# Nanobody design against a response regulator from unclassified Okeania

Target, possibly a single domain of the protein: MKSETILIVDNSITVRQLLSMTFIKAGYQVEVAKDGLEVWKKLPNNLHVDLISLNIEMPRMNGQELAWKIRKDSKLQNLPIVFMTSRGTSRMGLAIEQLVKNCAYMTKPYVEEKVLETVKNLLKK

Starting nanobody, numbered sequentially along the chain: QVQLVESGGGLVQPGGRLRLSCAASGFKLPILLSQWYRQSPGTERELVAAIYGASNTPDYGDSVKGRFTISRDNAKTTVYLEMNSLKPEDTATYYCSAVDRRDRYWGRGTQVTVSS

Computed backbone of the complex, before any changes:
């Protein structure tokens, strides 16, 4: 079976590397982007990704703004998104999930097993 | 046996340039991530740069952004670190790392000394 590709979007190189190692160990391919502008340059240019791990707190174009753009794009609108945040609450998670279909919501710091389970469940859909 | 061999280190004046190479051999699985780390005595290893195997996307630590460039040859057997505008603070042993889906491997390191 062909392995899925996860795009990791976070402005911290430490987080990008940590998640890259986690996903590689689990058998995924990985790509990275440091902000929403970099993501938007990559996705329309035939970069195939199966899921985005997306940090919310980013300068200029935050993760919610990026997710909105993705859902408006006819080719990308169903792309699974895992939102990552430092300051999340259960109420924020519910609000995001009501506005953005096919997503999940997680708070930092990450537990590897929970991250992988969440990603696996979203990729099943 | 999997082997990573760094080369290209040496002594250079501030403002100078060096190009490090990391030659990979013995890998049975595709290399998915290649990295350069550095370490000075009494400190922990610091991630300097990384390159992702499928796309050749580079990634850099803040202390070297704009001065260092990571790249990989077409055969995907050698990873380079081109270091420009070197500072005394860049003095360290530089280690190559490669990651496949099973494990992470390390080279023995090459010394870079920026003298003042």
């Amino acid at each position: 079976m062909k392995s899925e590709t996860i795009l990791i979007v976070d402005n911290s190189i430490t987080v990008r590397q940590l998640l890259s190692m986690t996903f590689i160990k689990a058998g995924y391919q990985v790509e990275v982007a440091k902000d929403g502008l970099e993501v938007w340059k990559k996705l329309p240019n035939n970069l195939h990704v199966d899921l985005i791990s997306l940090n919310i707190e980013m300068p200029r174009m935050n993760g919610q703004e990026l997710a909105w753009k993705i859902r408006k794009d006819s080719k990308l609108q169903n792309l699974p998104i895992v939102f990552m945040t430092s300051r999340g609450t259960s109420r924020m998670g519910l609000a995001i999930e009501q506005l953005v279909k096919n997503c999940a919501y997680m708070t930092k710091p990450y537990v590897e097993e929970k991250v992988l389970e969440t990603v696996k469940n979203l990729l099943k859909k | 046996q999997v082997q990573l061999v760094e080369s290209g280190g040496g002594l250079v004046q501030p403002g100078g340039r060096l190009r490090l190479s990391c030659a990979a051999s013995g890998f049975k699985l595709p290399i998915l991530l290649s990295q350069w780390y550095r370490q000075s005595p009494g400190t922990e290893r610091e991630l300097v740069a990384a390159i992702y195997g499928a796309s050749n996307t580079p990634d850099y630590g803040d202390s070297v952004k704009g001065r260092f460039t990571i790249s990989r040859d077409n055969a995907k057997t050698t990873v380079y670190l081109e270091m420009n505008s070197l500072k005394p603070e860049d003095t360290a042993t530089y280690y190559c790392s490669a990651v496949d889906r099973r494990d992470r491997y390390w080279g023995r390191g090459t010394q870079v000394t920026v003298s003042s």

Every structure and outcome below is a computed prediction, and none has been tested in the laboratory.

## 1. Asp59Leu + Arg101Val

The nanobody's Asp59, in CDR2, forms a salt bridge with target Arg16 and lies against target Ile13. Arg101, in CDR3, only grazes target Ile24 and Lys25.

Predicted affinity is much lower, and the starting design stays. No reliable binding pose emerges. Leucine cannot pair with arginine, so the missing salt bridge is a plausible cause, although the two changes cannot be separated.

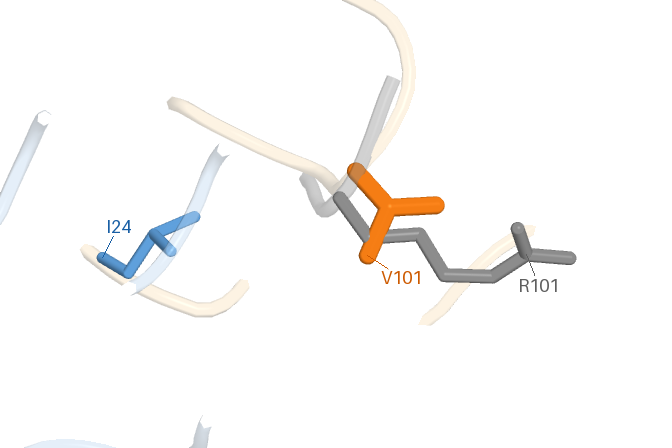
Arg101Val beside target Ile24, overlaid on the earlier design's pose, with the old side chain gray, the new one orange and the target blue. The close-ups each come from a single predicted structure, whose polar contacts are dashed; the description keeps to bonds found in a majority of the models.

## 2. Ala54Arg + Asp100Asn

Ala54 in CDR2 scarcely reaches target Gln29 and Glu31, on a strand. Asp100 in CDR3 brushes target Ile24.

This candidate has higher predicted affinity and becomes the best design so far. Arg54 lies against target Gln29 and hydrogen-bonds to it, while Asn100 remains peripheral. Binder Ala50 and Asp59 gain contact with target Gln17, and Tyr52 with target Ser20, though Thr57 loses its hydrogen bond to target Lys42. Arginine's reach may help, but neither change is tested alone.

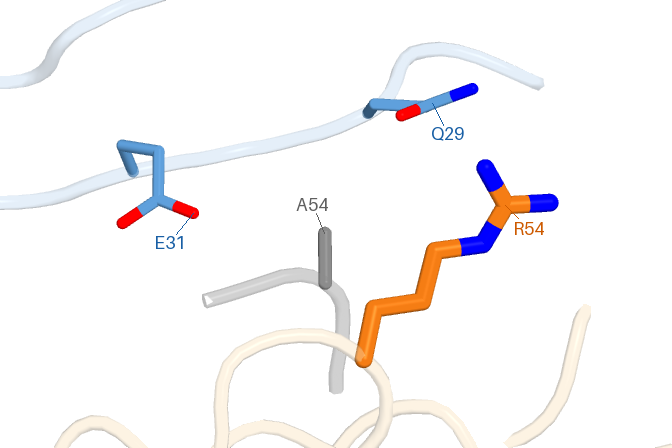
Ala54Arg with target Gln29 and Glu31.

## 3. Gln35Glu + Ala50Asn

Both positions face Gln17 on the target helix: Gln35 in CDR1 hydrogen-bonds to it, and Ala50 in CDR2 rests against it.

Predicted affinity is far lower, so both changes are dropped. The new side chains hardly meet target Gln17, which also loses its hydrogen bonds to binder Tyr52 and Asp59. A new bond from Arg54 to target Thr5 does not compensate. Exchanging a hydrogen-bond donor for a charge, with a larger neighbor nearby, probably upsets this polar network.

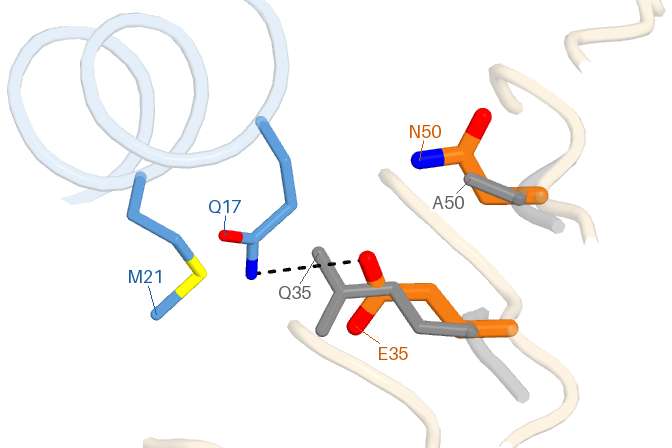
Gln35Glu + Ala50Asn with target Gln17 and Met21.

## 4. Gln35Leu + Arg54Asn

Gln35 hydrogen-bonds to target Gln17, while Arg54 both bonds to and lies along target Gln29.

The pair gives lower predicted affinity and is not kept. Asn54 retains the hydrogen bond without the packing. Leu35 touches target Gln17 but has no polar group to offer it, and binder Ala50, Tyr52 and Asp59 lose their interactions with that residue. The network around it seems to need more than a side chain of similar size.

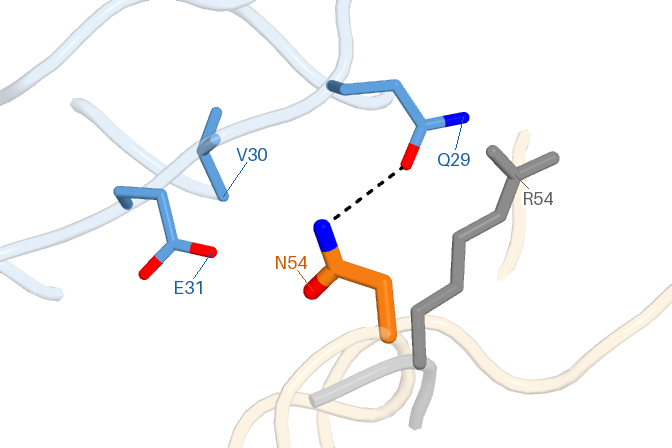
Arg54Asn with target Gln29, Val30 and Glu31.

## 5. Tyr52Arg + Asp59Ser

Tyr52 in CDR2 hydrogen-bonds to target Gln17 and Ser20 and covers target Val30 and Val32, spanning helix and strand. Asp59 engages target Ile13, Arg16 and Gln17.

The candidate is set aside with much lower predicted affinity. It yields no dependable pose. Arginine is probably a poor substitute for a flat ring against the valines, and serine cannot form the salt bridge; either loss could be responsible.

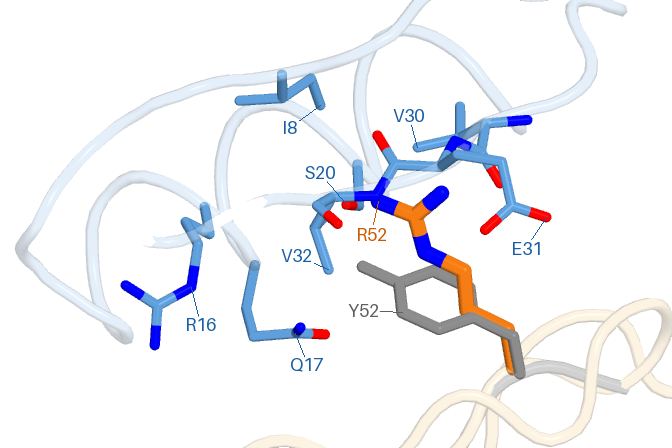
Tyr52Arg, overlaid on the earlier design's pose, with target Gln17, Ser20, Val30 and Val32.

## 6. Asp59Glu + Val99Thr

Asp59 supplies the salt bridge to target Arg16, and Val99 in CDR3 sits against target Met21.

Predicted affinity is lower, leaving candidate 2 in place. Glu59 preserves the aspartate's interactions and also reaches target Val32. Thr99 touches target Met21 and Ile24, while binder Ala50 slips from target Gln17. The contacts offer little explanation, although placing a hydroxyl against a hydrophobic patch may carry a cost.

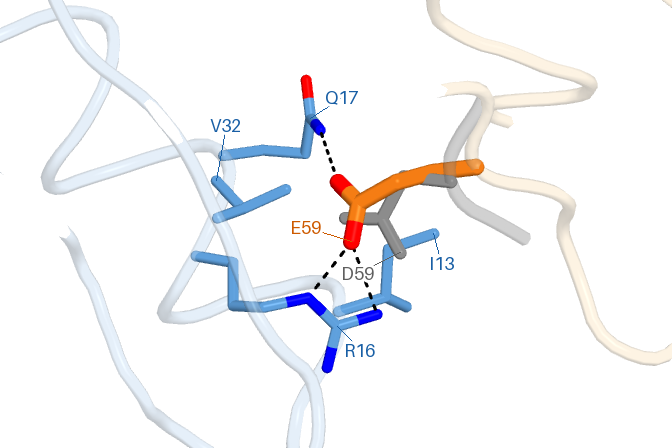
Asp59Glu with target Ile13, Arg16, Gln17 and Val32.

## 7. Ser55Thr

Ser55 in CDR2 now makes only glancing contact with target Glu31.

With this single change, predicted affinity is higher, and Thr55 is carried forward. It touches target Glu31 just as lightly, so the contacts do not explain the gain. The branched side chain may restrict the loop's motion.

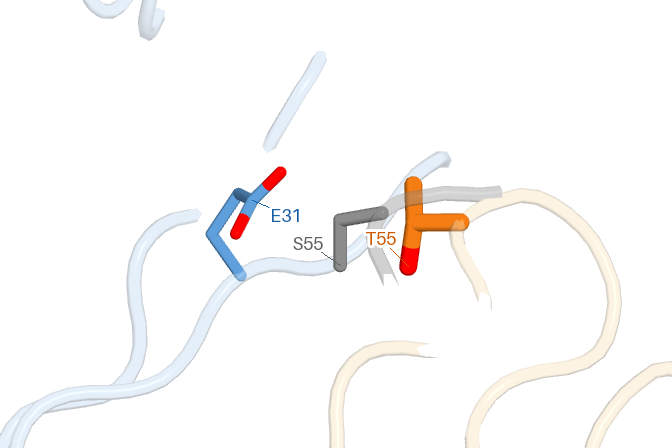
Ser55Thr beside target Glu31.

## 8. Leu32Ala + Gly53Ile

Leu32 in CDR1 leans on target Ile24. Gly53 in CDR2 has no stable contact with the target.

Higher predicted affinity makes this the best design so far. Ala32 still meets target Ile24, and Ile53 makes no lasting contact. Binder Leu33 gains packing against target Gln17, and Val99 against target Ile24. Meanwhile Tyr52 leaves target Ile24, and Tyr60 loses a backbone hydrogen bond to target Arg16. A smaller residue at 32 may let its neighbors settle closer, or Ile53 may stiffen CDR2.

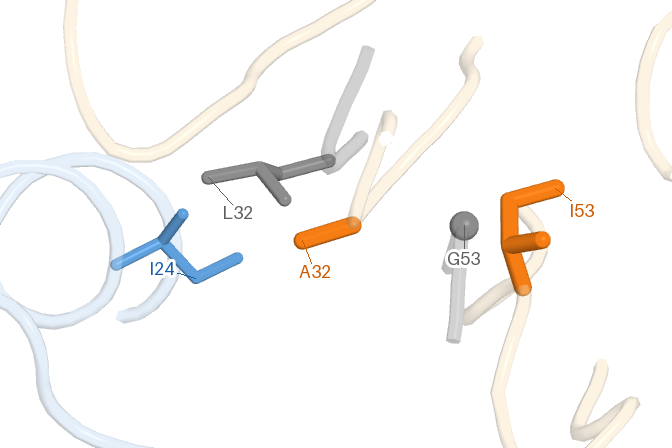
Leu32Ala + Gly53Ile with target Ile24.

## 9. Tyr52His + Arg101Gly

Tyr52 links target Gln17 and Ser20 to target Val30 and Val32, whereas Arg101 skims target Ile24 and Lys25.

Predicted affinity is far lower, and the changes are discarded. No convincing pose is found. Histidine is shorter and more polar than tyrosine and probably cannot serve both helix and strand, though glycine could also loosen CDR3.

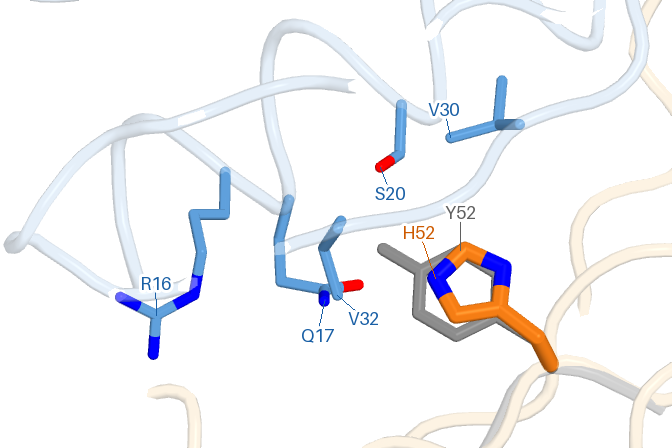
Tyr52His, overlaid on the earlier design's pose, with target Gln17, Ser20, Val30 and Val32.

## 10. Arg101Lys + Asp103Gly

These CDR3 residues lie at the rim, Arg101 brushing target Ile24 and Lys25, and Asp103 brushing only the lysine.

Predicted affinity is essentially unchanged, so candidate 8 remains the best design so far. The replacements touch the same residues just as faintly, and binder Ala50 loses its packing against target Gln17. Such marginal contacts probably leave some freedom of side chain.

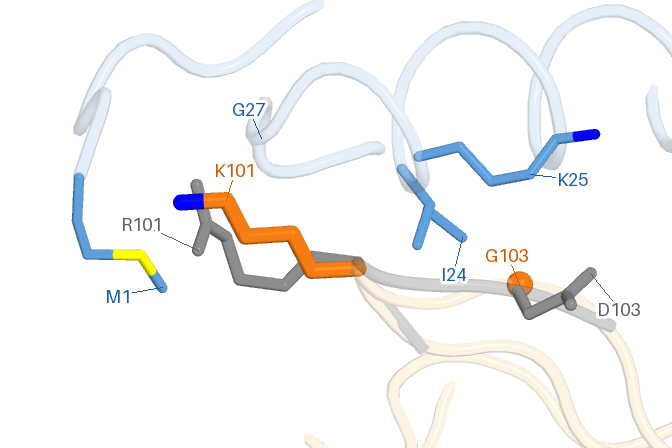
Arg101Lys + Asp103Gly with target Ile24 and Lys25.

## 11. Arg54Thr + Arg104Tyr

Arg54 hydrogen-bonds to target Gln29, and Arg104 in CDR3 lies against target Met21.

Here predicted affinity is lower, and both arginines stay. Tyr104 keeps target Met21, adds target Lys25 and hydrogen-bonds to target Glu112. Binder Gln35 also reaches the methionine. However, Thr54 loses steady contact, and Leu33 leaves target Gln17. Threonine may be too short to reach the strand, a loss that could outweigh the added contacts.

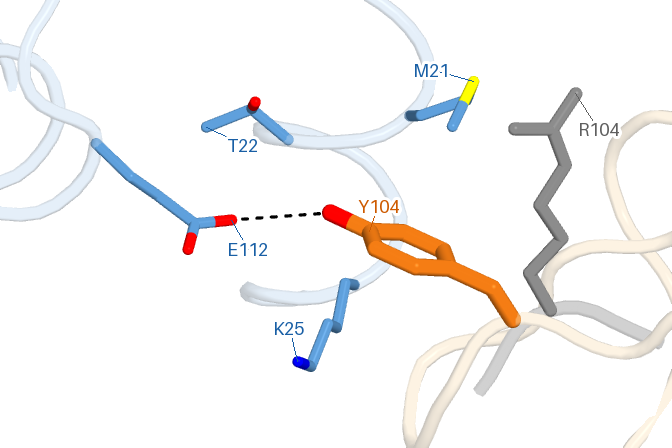
Arg104Tyr with target Met21, Lys25 and Glu112.

## 12. Asn100Arg + Asp103Leu

Asn100 lightly touches target Ile24 and Lys25, and Asp103 grazes target Lys25.

The candidate's predicted affinity is about the same, and it is not adopted. Both new side chains remain marginal. Binder Arg101 gains contact with target Gly27, and Arg102 forms a backbone-to-backbone hydrogen bond with target Lys25. These additions at the rim, probably exposed to water, appear to be worth little.

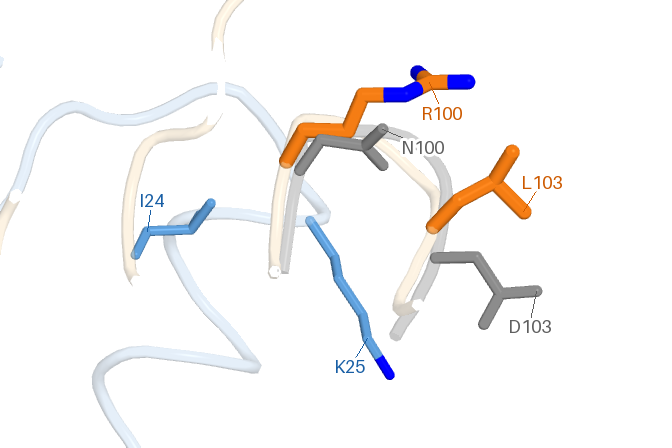
Asn100Arg + Asp103Leu with target Ile24 and Lys25.

## 13. Leu29Phe + Asp59Glu

Leu29 in CDR1 has no persistent target contact. Asp59 lies against target Ile13, pairs with target Arg16 and hydrogen-bonds to target Gln17.

Predicted affinity is higher, and both changes enter the best design so far. Glu59 maintains these interactions, Phe29 stays out of the interface, and binder Ala50 loosens from target Gln17. The contacts do not reveal the source of the gain. Glutamate is evidently tolerated, which casts suspicion on Val99Thr in candidate 6, although the surrounding sequence differs.

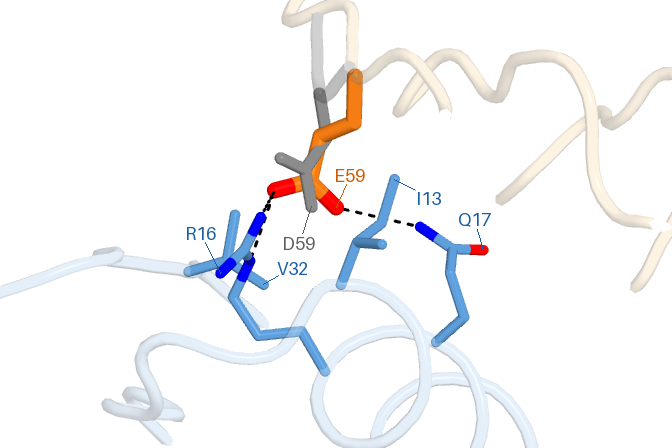
Asp59Glu with target Ile13, Arg16, Gln17 and Val32.

## 14. Asn100Tyr

Asn100 sits at the edge of the interface, just touching target Ile24 and Lys25.

On its own, this change gives lower predicted affinity and is rejected. Tyr100 makes no steady target contact. Since arginine is tolerated here in candidate 12, size alone is an unlikely cause; a rigid ring may suit this loop poorly.

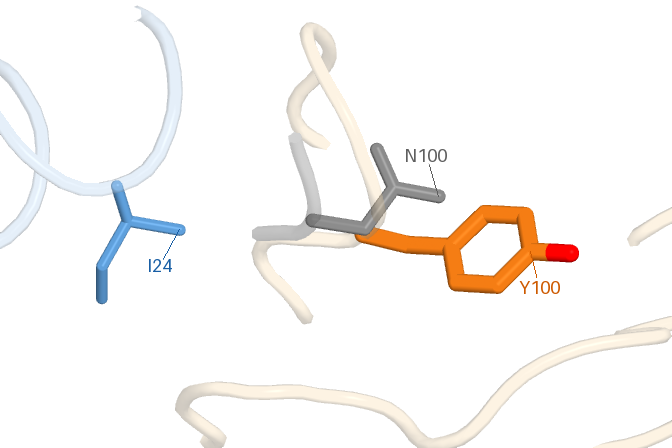
Asn100Tyr near target Ile24.

## 15. Gln35Val + Tyr52Pro

Gln35 and Tyr52 each hydrogen-bond to target Gln17, and the tyrosine also contacts target Ser20, Val30 and Val32.

Much lower predicted affinity leaves candidate 13 in place. No pose can be assigned with confidence. Neither new side chain can hydrogen-bond, and proline may also distort CDR2, so the center of the interface probably loses its support.

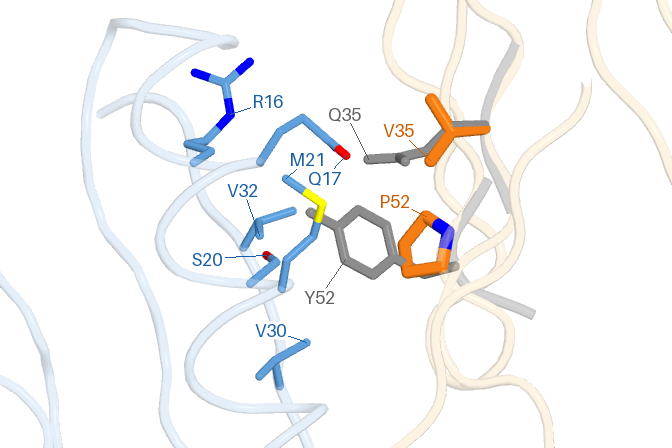
Gln35Val + Tyr52Pro, overlaid on the earlier design's pose, with target Gln17, Ser20, Val30 and Val32.

## 16. Arg54Ile + Val99Trp

Arg54 now forms a salt bridge with target Glu31, and Val99 fits against target Met21 and Ile24.

Predicted affinity is far lower, and neither change is retained. Ile54 has no stable contact. Trp99 meets target Met21 and Lys25 but not Ile24, and binder Arg104 loses the methionine. Binder Lys65 also approaches the like-charged target Lys34. The missing salt bridge and crowding by tryptophan may both contribute.

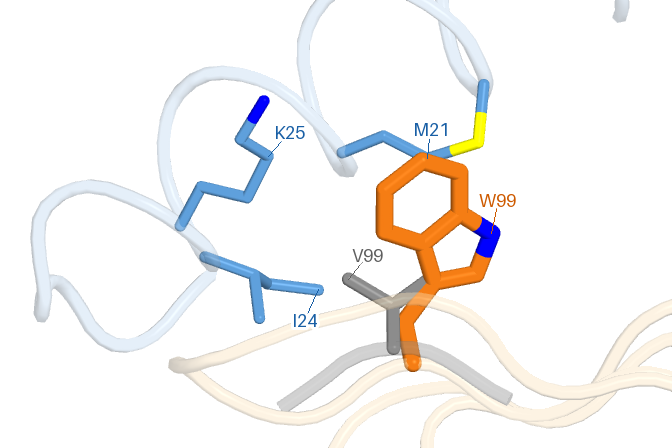
Val99Trp with target Met21, Ile24 and Lys25.

## 17. Leu33Val + Ala50Gln

Leu33 in CDR1 rests on target Gln17 and Ile24, while Ala50 only brushes the glutamine.

This pair is dropped, with much lower predicted affinity. The pose shifts, and neither new residue holds a contact. Binder Gln35 and Tyr52 lose their hydrogen bonds to target Gln17, and the tyrosine leaves target Val30. Valine may be too short, and glutamine too large, to keep the helix seated.

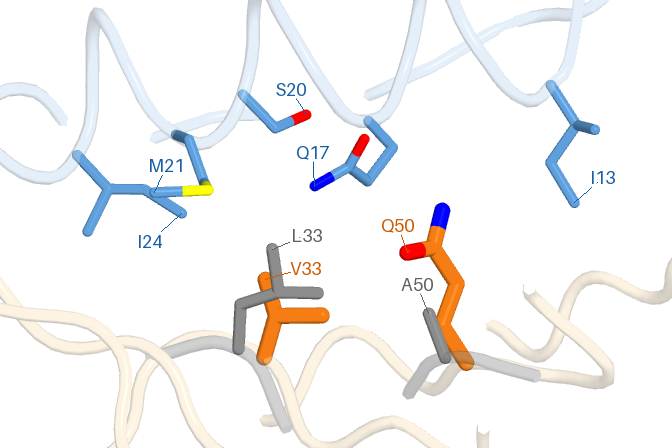
Leu33Val + Ala50Gln with target Gln17, Ser20, Met21 and Ile24.

## 18. Ala32Ile + Arg104Val

Ala32 contacts target Ile24, and Arg104 lies along target Met21.

Predicted affinity is lower, so the best design so far stands. Both replacements keep their partners, while binder Gln35 gains contact with target Met21, and Ala50 with target Gln17. The contacts do not account for the decline, though it is consistent with a preference for a small residue at 32 or arginine at 104.

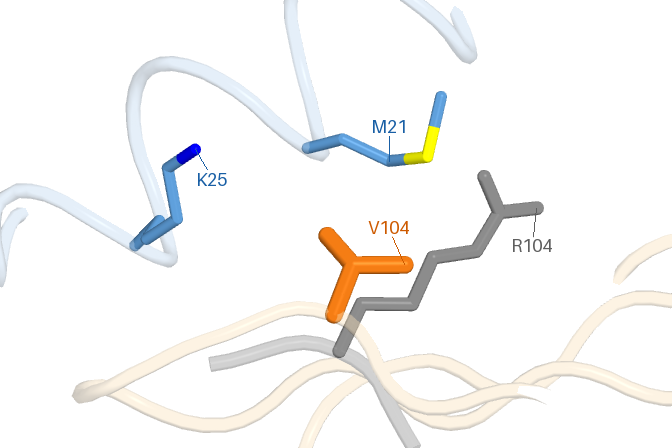
Arg104Val with target Met21 and Lys25.

## The final design and what the target favors

Candidate 13 is the best overall, with a confidently modelled interface and much higher predicted affinity than the start. It carries Leu29Phe + Leu32Ala + Gly53Ile + Ala54Arg + Ser55Thr + Asp59Glu + Asp100Asn.

Final sequence: QVQLVESGGGLVQPGGRLRLSCAASGFKFPIALSQWYRQSPGTERELVAAIYIRTNTPEYGDSVKGRFTISRDNAKTTVYLEMNSLKPEDTATYYCSAVNRRDRYWGRGTQVTVSS

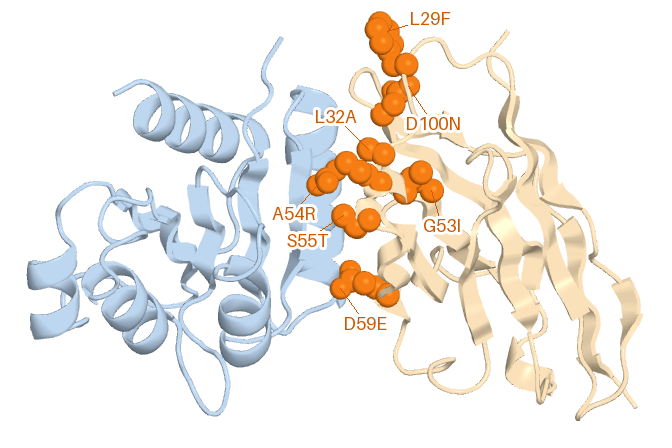
The final complex, with the target pale blue, the nanobody pale orange and the side chains that differ from the start as orange spheres.

The predictions favor a polar network around target Gln17, supplied by binder Gln35, Tyr52 and an acidic residue at 59. The tyrosine also covers the valines of the target strand, and the acid pairs with target Arg16. At binder position 54, a long, positively charged side chain suits target Gln29 and Glu31.

Along the target helix, the predictions favor moderate hydrophobic packing: framework Leu47 at target Ile13, Ala32 and Leu33 at target Ile24, and Val99 and the aliphatic stem of Arg104 at target Met21. Binder position 103 is permissive, and threonine is preferred to serine at 55.

Because most changes are paired, the cautions are inferences. The predictions argue against replacing binder Gln35 or Tyr52, removing the charge at 59, shortening Leu33 or Arg54, enlarging Ala50, and placing a polar or bulky residue at 99 or tyrosine at 100.